Side-chain swaps in a minibinder for an archaeal ABC transporter protein

The starting design is a helical minibinder of 86 residues. Its target is an archaeal ABC transporter ATP-binding protein, or possibly one domain of it.

Target sequence: MQTQVPILSPSARVADLLGLLTVLYNSFEGKTDIYLLEKELEVDIDDFMPIVYAANTLGFVTIGDGDIIITDKGIEFLKGNIRKRKELLRESLHKIEPFATAKELGKFKIEELLRKLEEKGITAYSGPTGYHDLQVILAEWGVYSGFLKLIDDEYEVTIS

Starting design: SALNDPNLTPLQRIRLQHLVETILDVAREHGLDAERIRSFFEKYSLDTVEEILEQKAREARSEEARKAYEEMLRRLRLHMELEASQ

Here is the predicted structure of the unmutated complex.
């Protein structure tokens, strides 16, 4: 039986994580019914839940019994400067695809990462926009946080 | 103006603020005037800020400044692309 690491949706952005935490902390004192959070953010459910799953997987919120609760790590991310936010992301990205697989490869061109993900049965990036979606995710989360660096079309994982 | 657009949803506003903060961090890292760059976002649309940053990259007196403006442009363009795709 294959163990599956959670998969980051192509639609989830770092700024969405920040937005979710900001509203949760400022408008709901760090805890609320998940439907109330969705309404306050003014996003439809198909855009909202990928953000929630990313936040939970990366350790910024917990979810239980229909409630969403910011963690100490989530507060640190929200309250920190940009460098602290990058650090917290960099330390956590190994928990989610495509970065778990990127870490296995260590150094890769995007085509190699895409092939490896497909070998694992991960099809989130297999559609007609999949190459572009993966490229966006690697830049938005990986390079942004310093989990990856990009030199001459090759990504290298910087985390030991 | 980009930062003062009353039609942004709460999430769209946070996305824009994140973009601006990221661009200002690039500016500070490379010794550029972050407050002046912030003022572009306060005064102009994103399309106009893009044009201004393109001109700044062309006029840059050093390779470091040119690379900083080009990085700001890459981030701005990605933001605009993602907002358009919603």
């Amino acid at each position: 039986m294959q163990t599956q690491v959670p998969i980051l949706s192509p639609s989830a952005r770092v700024a969405d994580l920040l937005g979710l935490l900001t509203v949760l902390y400022n408008s709901f004192e760090g805890k609320t019914d998940i439907y109330l959070l969705e309404k306050e953010l003014e996003v439809d459910i198909d855009d909202f839940m990928p953000i929630v799953y990313a936040a939970n997987t990366l350790g910024f919120v917990t979810i239980g019994d229909g409630d969403i609760i910011i963690t100490d790590k989530g507060i640190e991310f929200l309250k920190g400067n940009i460098r602290k936010r990058k650090e917290l992301l960099r330390e956590s990205l190994h928990k989610i695809e495509p970065f778990a697989t990127a870490k296995e490869l260590g150094k890769f061109k995007i085509e190699e990462l895409l092939r490896k993900l497909e070998e694992k049965g991960i099809t989130a990036y297999s559609g007609p926009t999949g190459y572009h979606d993966l490229q966006v995710i690697l830049a938005e989360w990986g390079v942004y946080s310093g989990f990856l660096k990009l030199i001459d079309d090759e990504y290298e994982v910087t985390i030991s | 103006s980009a930062l003062n657009d009353p039609n942004l949803t709460p999430l769209q506003r946070i996305r824009l603020q994140h973009l601006v903060e990221t661009i200002l961090d690039v500016a500070r890292e490379h010794g550029l005037d972050a407050e002046r760059i912030r003022s572009f976002f306060e005064k102009y649309s994103l399309d106009t800020v893009e044009e201004i940053l393109e001109q700044k990259a062309r006029e840059a007196r050093s390779e470091e400044a040119r690379k900083a403006y080009e990085e700001m442009l890459r981030r701005l363009r990605l933001h605009m692309e993602l907002e358009a795709s919603q």

All structures and effects on binding described here come from computer prediction, with no laboratory measurement behind them.

The binder lies against the target with helices 1 and 4. On helix 1, I14, H18 and T22 cover a patch that includes the target's V14, A15, L18 and Y144. Binder R15 pairs with target D16, while binder E21 and D25 meet a basic cluster of target R83, R85 and K86. Helix 4 reaches the target's R13, H132 and V136. Each mutant is made from the best design so far, called the template, and compared with it.

1. L11F/E81P greatly reduces predicted binding. In the template, binder L11 sits loosely near target G19, L41 and V43, and binder E81 hydrogen bonds to target H132. The mutant cannot be placed reliably on the target. Proline may disrupt helix 4, and phenylalanine may be too bulky, but the two effects cannot be separated. Neither swap is kept.

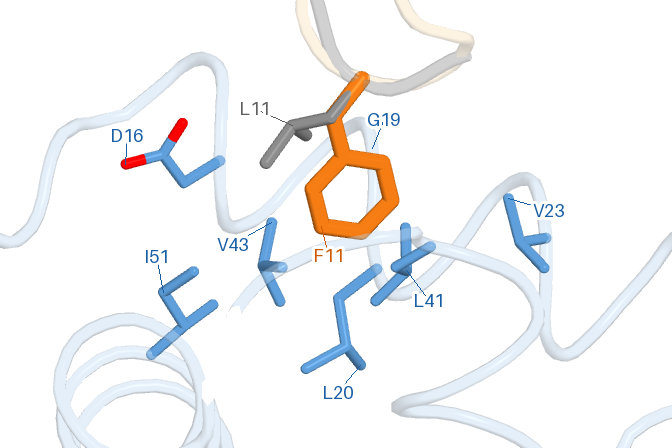
L11F laid onto the earlier design's pose near target G19, L41 and V43, with the old side chain gray, the new one orange and target residues blue. In every panel, a dashed line is a polar contact in that particular model; the text goes by what most predictions agree on, which may be fewer bonds.

2. The E21Q mutant is expected to be a weaker binder. Binder E21 rests against target I82 and forms a salt bridge with target R85, whereas glutamine leaves the binding arrangement uncertain. Since the two side chains are nearly the same size, the missing negative charge is the likely cause. E21 stays.

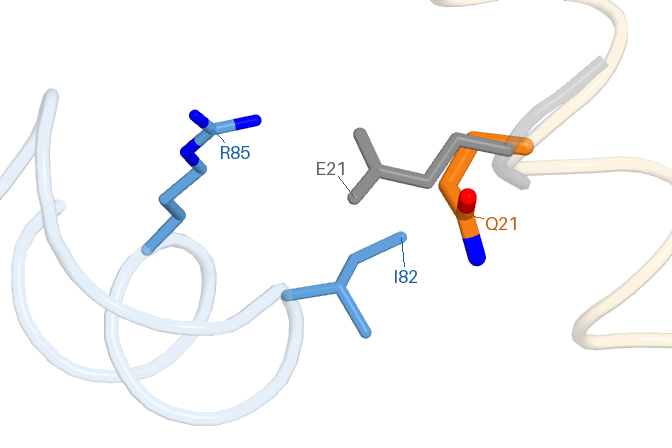
E21Q beside target I82 and R85.

3. With Q55E, predicted binding is improved. Position 55 lies on binder helix 3, and neither glutamine nor glutamate makes lasting contact with the target, so the contacts do not explain the gain. This mutant becomes the template.

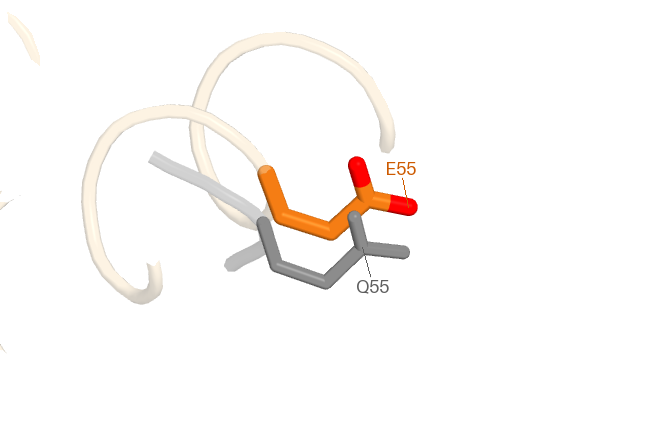
Q55E, with no target residue close enough to be drawn.

4. Predicted binding is reduced by E83A. The glutamate on binder helix 4 forms a salt bridge with target R13, which the short, neutral alanine hardly reaches. Binder L11 gains a contact with target V43, but that apparently does not make up for the lost charge pair. The template keeps E83.

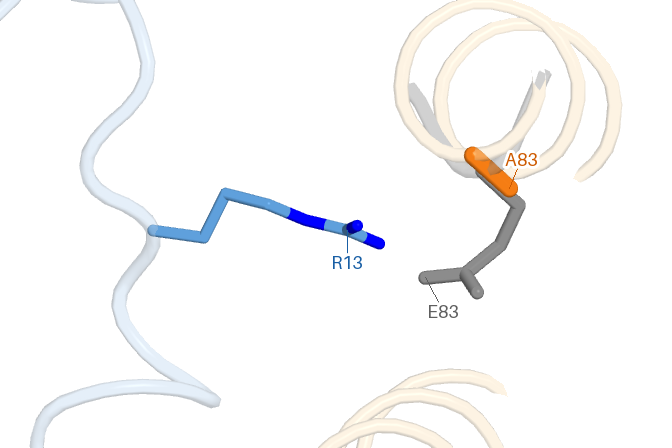
E83A next to target R13.

5. P10D/I14V is expected to make a much weaker binder. Binder P10 only grazes target E42 in the template, while binder I14 fits against target L18, G19 and T22. No dependable complex emerges for the mutant. Valine may be too short to fill that surface, and aspartate may repel target E42, so either swap could be responsible. Both are dropped.

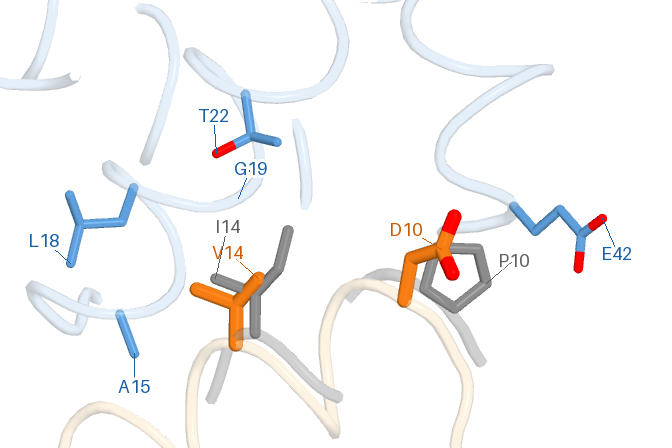
P10D/I14V with target A15, L18, G19, T22 and E42.

6. The E81Y mutant is expected to be a stronger binder. Like the glutamate it replaces, the tyrosine hydrogen bonds to target H132, but it also lies against that histidine. Nearby, binder L78 shifts from target V136 to E140. The benefit plausibly comes from an aromatic ring that buries more surface while the polar link survives. Y81 joins E55 in the template.

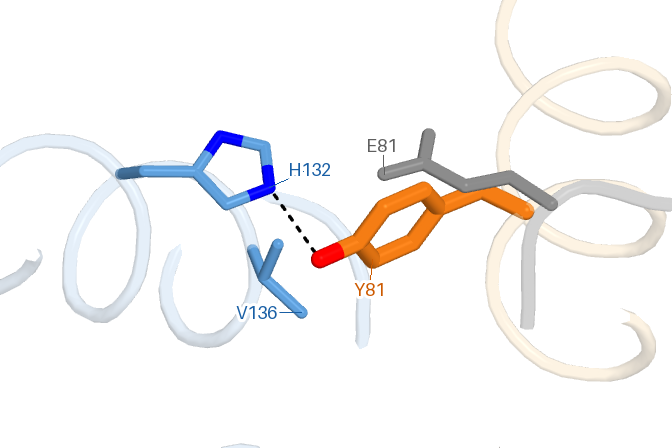
E81Y beside target H132 and V136.

7. D25E sharply reduces predicted binding. The binder's aspartate touches target I82 and forms salt bridges with both target R83 and K86. Glutamate retains I82 and K86 but loses R83. The charge is the same, which suggests that one extra methylene carries the carboxylate away from the spot where it can serve both partners. D25 is retained.

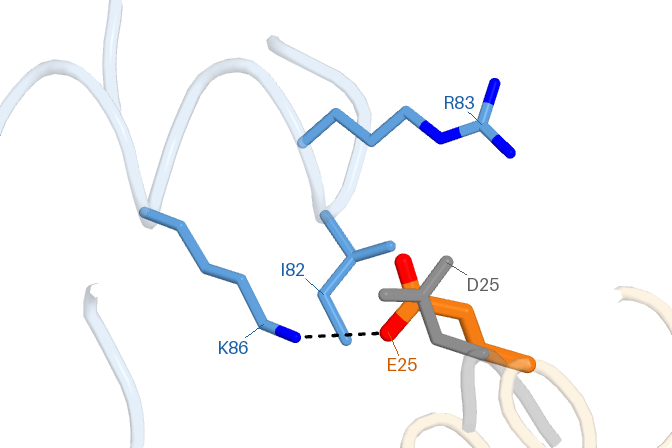
D25E among target I82, R83 and K86.

8. With L82V, the design is expected to be a far weaker binder. Binder L82 leans on target R13, and the valine mutant has no well-defined position on the target. Valine has less reach, and its branching next to the backbone suits a helix less well, either of which could matter here. The leucine stays.

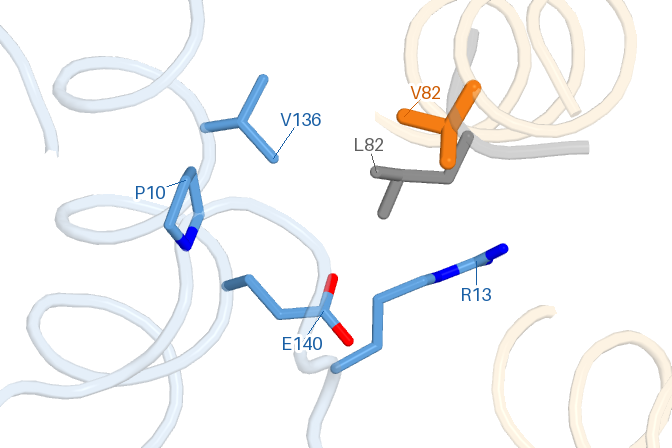
L82V with target P10, R13, V136 and E140.

9. Predicted binding is greatly reduced by R15Q. Binder R15 lies along target R13 and A15 and forms a salt bridge with target D16. Glutamine removes the close approach of two positive charges, yet the mutant cannot be placed with confidence. The bridge and the long side chain's packing seem to be worth more than any repulsion from target R13 costs. R15 remains.

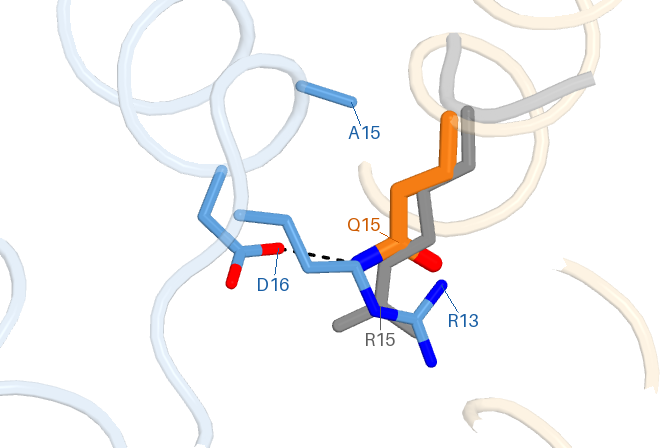
R15Q near target R13, A15 and D16.

10. R15K/H18S strongly reduces predicted binding. In the template, binder R15 pairs with target D16, and binder H18 nestles against target V14, A15 and Y144. The mutant's contacts are too uncertain to read. Lysine keeps the charge but lacks arginine's flat, hydrogen-bonding head, and serine is probably too small to replace the histidine ring. Neither swap can be blamed alone, and neither is carried forward.

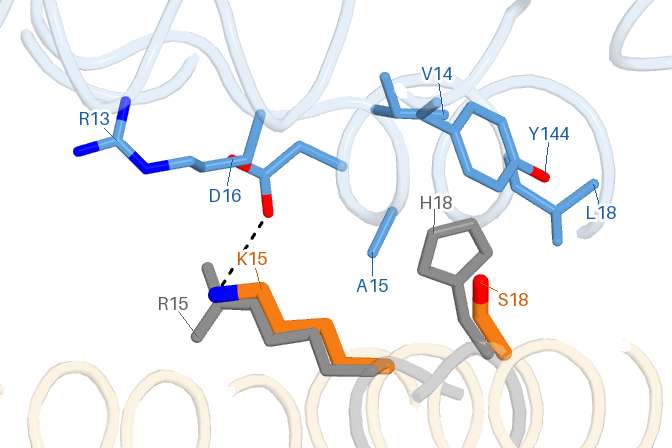
R15K/H18S with target R13, V14, A15, D16 and Y144.

11. The L78H mutant is expected to be a much weaker binder. Binder L78 sits against target A139 and E140, whereas histidine contacts target V136. Other contacts vanish too: binder L11 leaves target D16, binder D25 comes off target I82, and binder Y81 loses its hydrogen bond to target H132. A rigid, polar ring here may unsettle the seating of both helices. The template keeps L78.

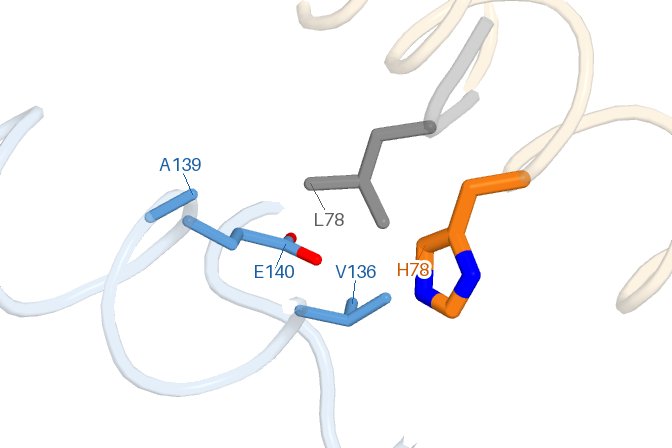
L78H beside target V136, A139 and E140.

12. With Q86K, predicted binding is reduced. The binder's last residue, in a loop beyond helix 4, hydrogen bonds to target R13 and to the backbone of target S11. Lysine loses both links and only brushes target D47. An amide can both accept and donate hydrogen bonds, which probably suits this spot better than a positive charge beside an arginine. Q86 stays.

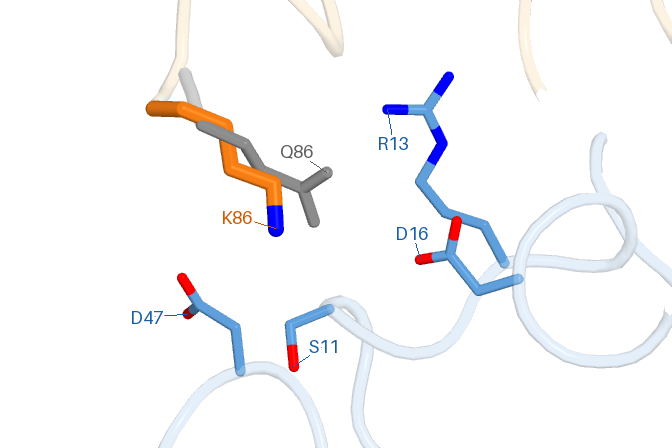
Q86K with target S11, R13, D16 and D47.

13. L11I leaves predicted binding essentially unchanged. The binder's leucine rests on target D16, and isoleucine keeps that contact while adding target V43. The position seems to accept either aliphatic shape, and an extra contact need not bring a gain. The template keeps leucine.

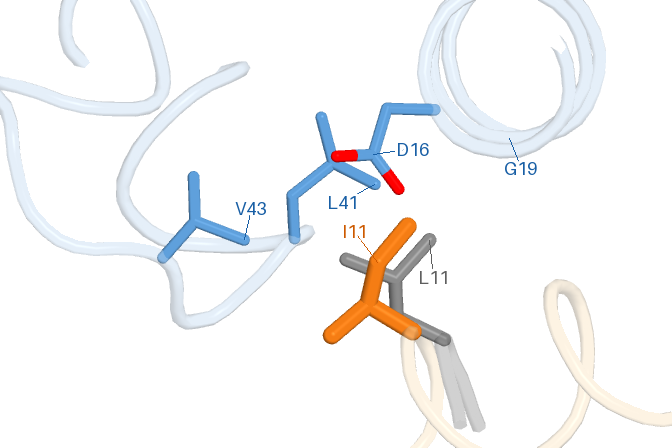
L11I near target D16, G19, L41 and V43.

14. Predicted binding is improved by H79Y/M80K. Both swaps are on binder helix 4. Position 79 only skims target R13, as either histidine or tyrosine, and position 80 has no persistent target contact before or after. The contacts offer no explanation, and the gain cannot be assigned to one swap. Both enter the template.

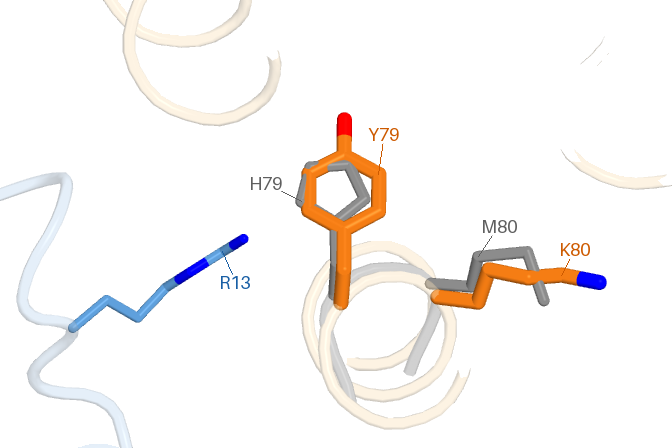
H79Y/M80K with target R13.

15. With R36E, predicted binding is about the same. The swap reverses a charge on binder helix 2, where neither side chain keeps in touch with the target, which probably explains why it matters so little. It is not carried forward.

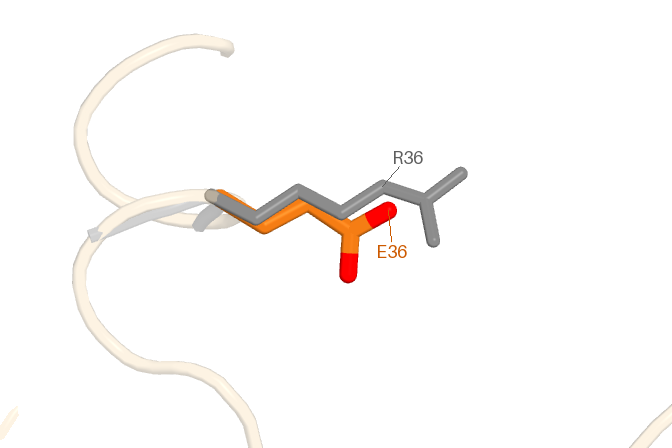
R36E, with no target residue near enough to show.

16. The E71I mutant is expected to bind about as well as the template. Binder E71, on helix 4, makes only glancing contact with target V143, and isoleucine finds no regular partner on the target. There is apparently little to lose here, and the hydrophobic side chain adds no packing. E71 stays.

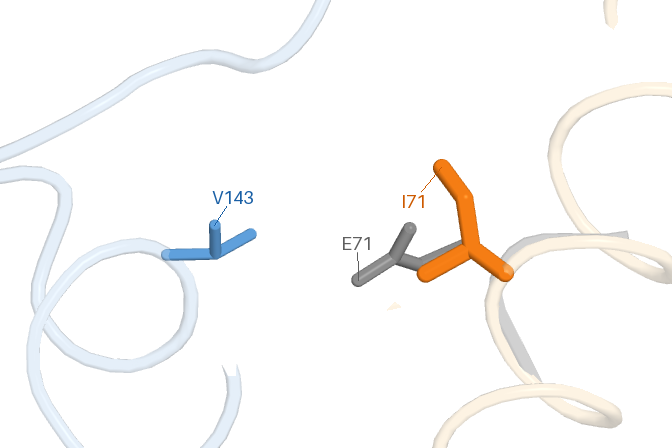
E71I near target V143.

The best design carries Q55E/H79Y/M80K/E81Y. It is expected to be a much stronger binder than the starting design, and its interface is predicted with confidence.

Final design: SALNDPNLTPLQRIRLQHLVETILDVAREHGLDAERIRSFFEKYSLDTVEEILEEKAREARSEEARKAYEEMLRRLRLYKYLEASQ

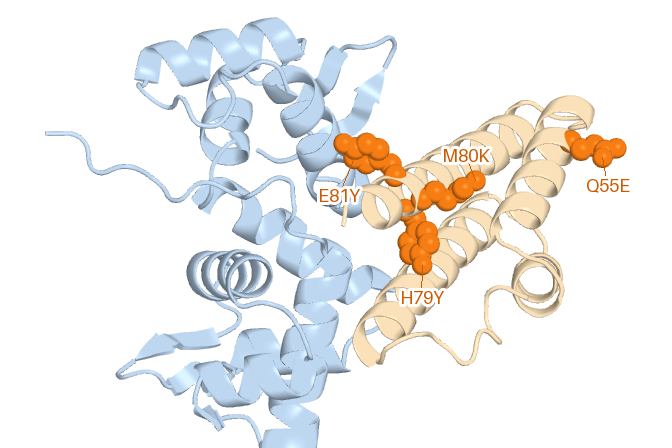
The whole final complex, with the target pale blue, the binder pale orange and side chains that differ from the start as orange spheres.

On binder helix 1, the predictions favor close packing flanked by matched charges. I14 covers target L18, G19 and T22, while binder H18 and T22 meet target Y144. Smaller residues at binder positions 14 and 18 fare badly, though each appears only alongside another swap. The favored charges are arginine at 15 for target D16, glutamate at 21 for target R85, and the short aspartate at 25 for target R83 and K86. Binder position 11 takes leucine or isoleucine.

On helix 4 and the tail, the predictions favor leucine at 78 against target A139 and E140, and tyrosine at 81 for both packing and hydrogen bonding with target H132. Target R13 is best surrounded by the binder's leucine at 82, glutamate at 83 and glutamine at 86. In the final design, binder R75 also contacts target Y144 and the backbone of A139, though no swap tests its role. Binder E55 and the Y79/K80 pair are favored for reasons the contacts do not reveal.

The predictions argue against neutralizing the binder's salt bridges, putting histidine at 78 or lysine at 86, and, less certainly, placing proline inside helix 4. Even conservative swaps call for care: one carbon more at binder position 25, or one fewer at 82, greatly reduces predicted binding.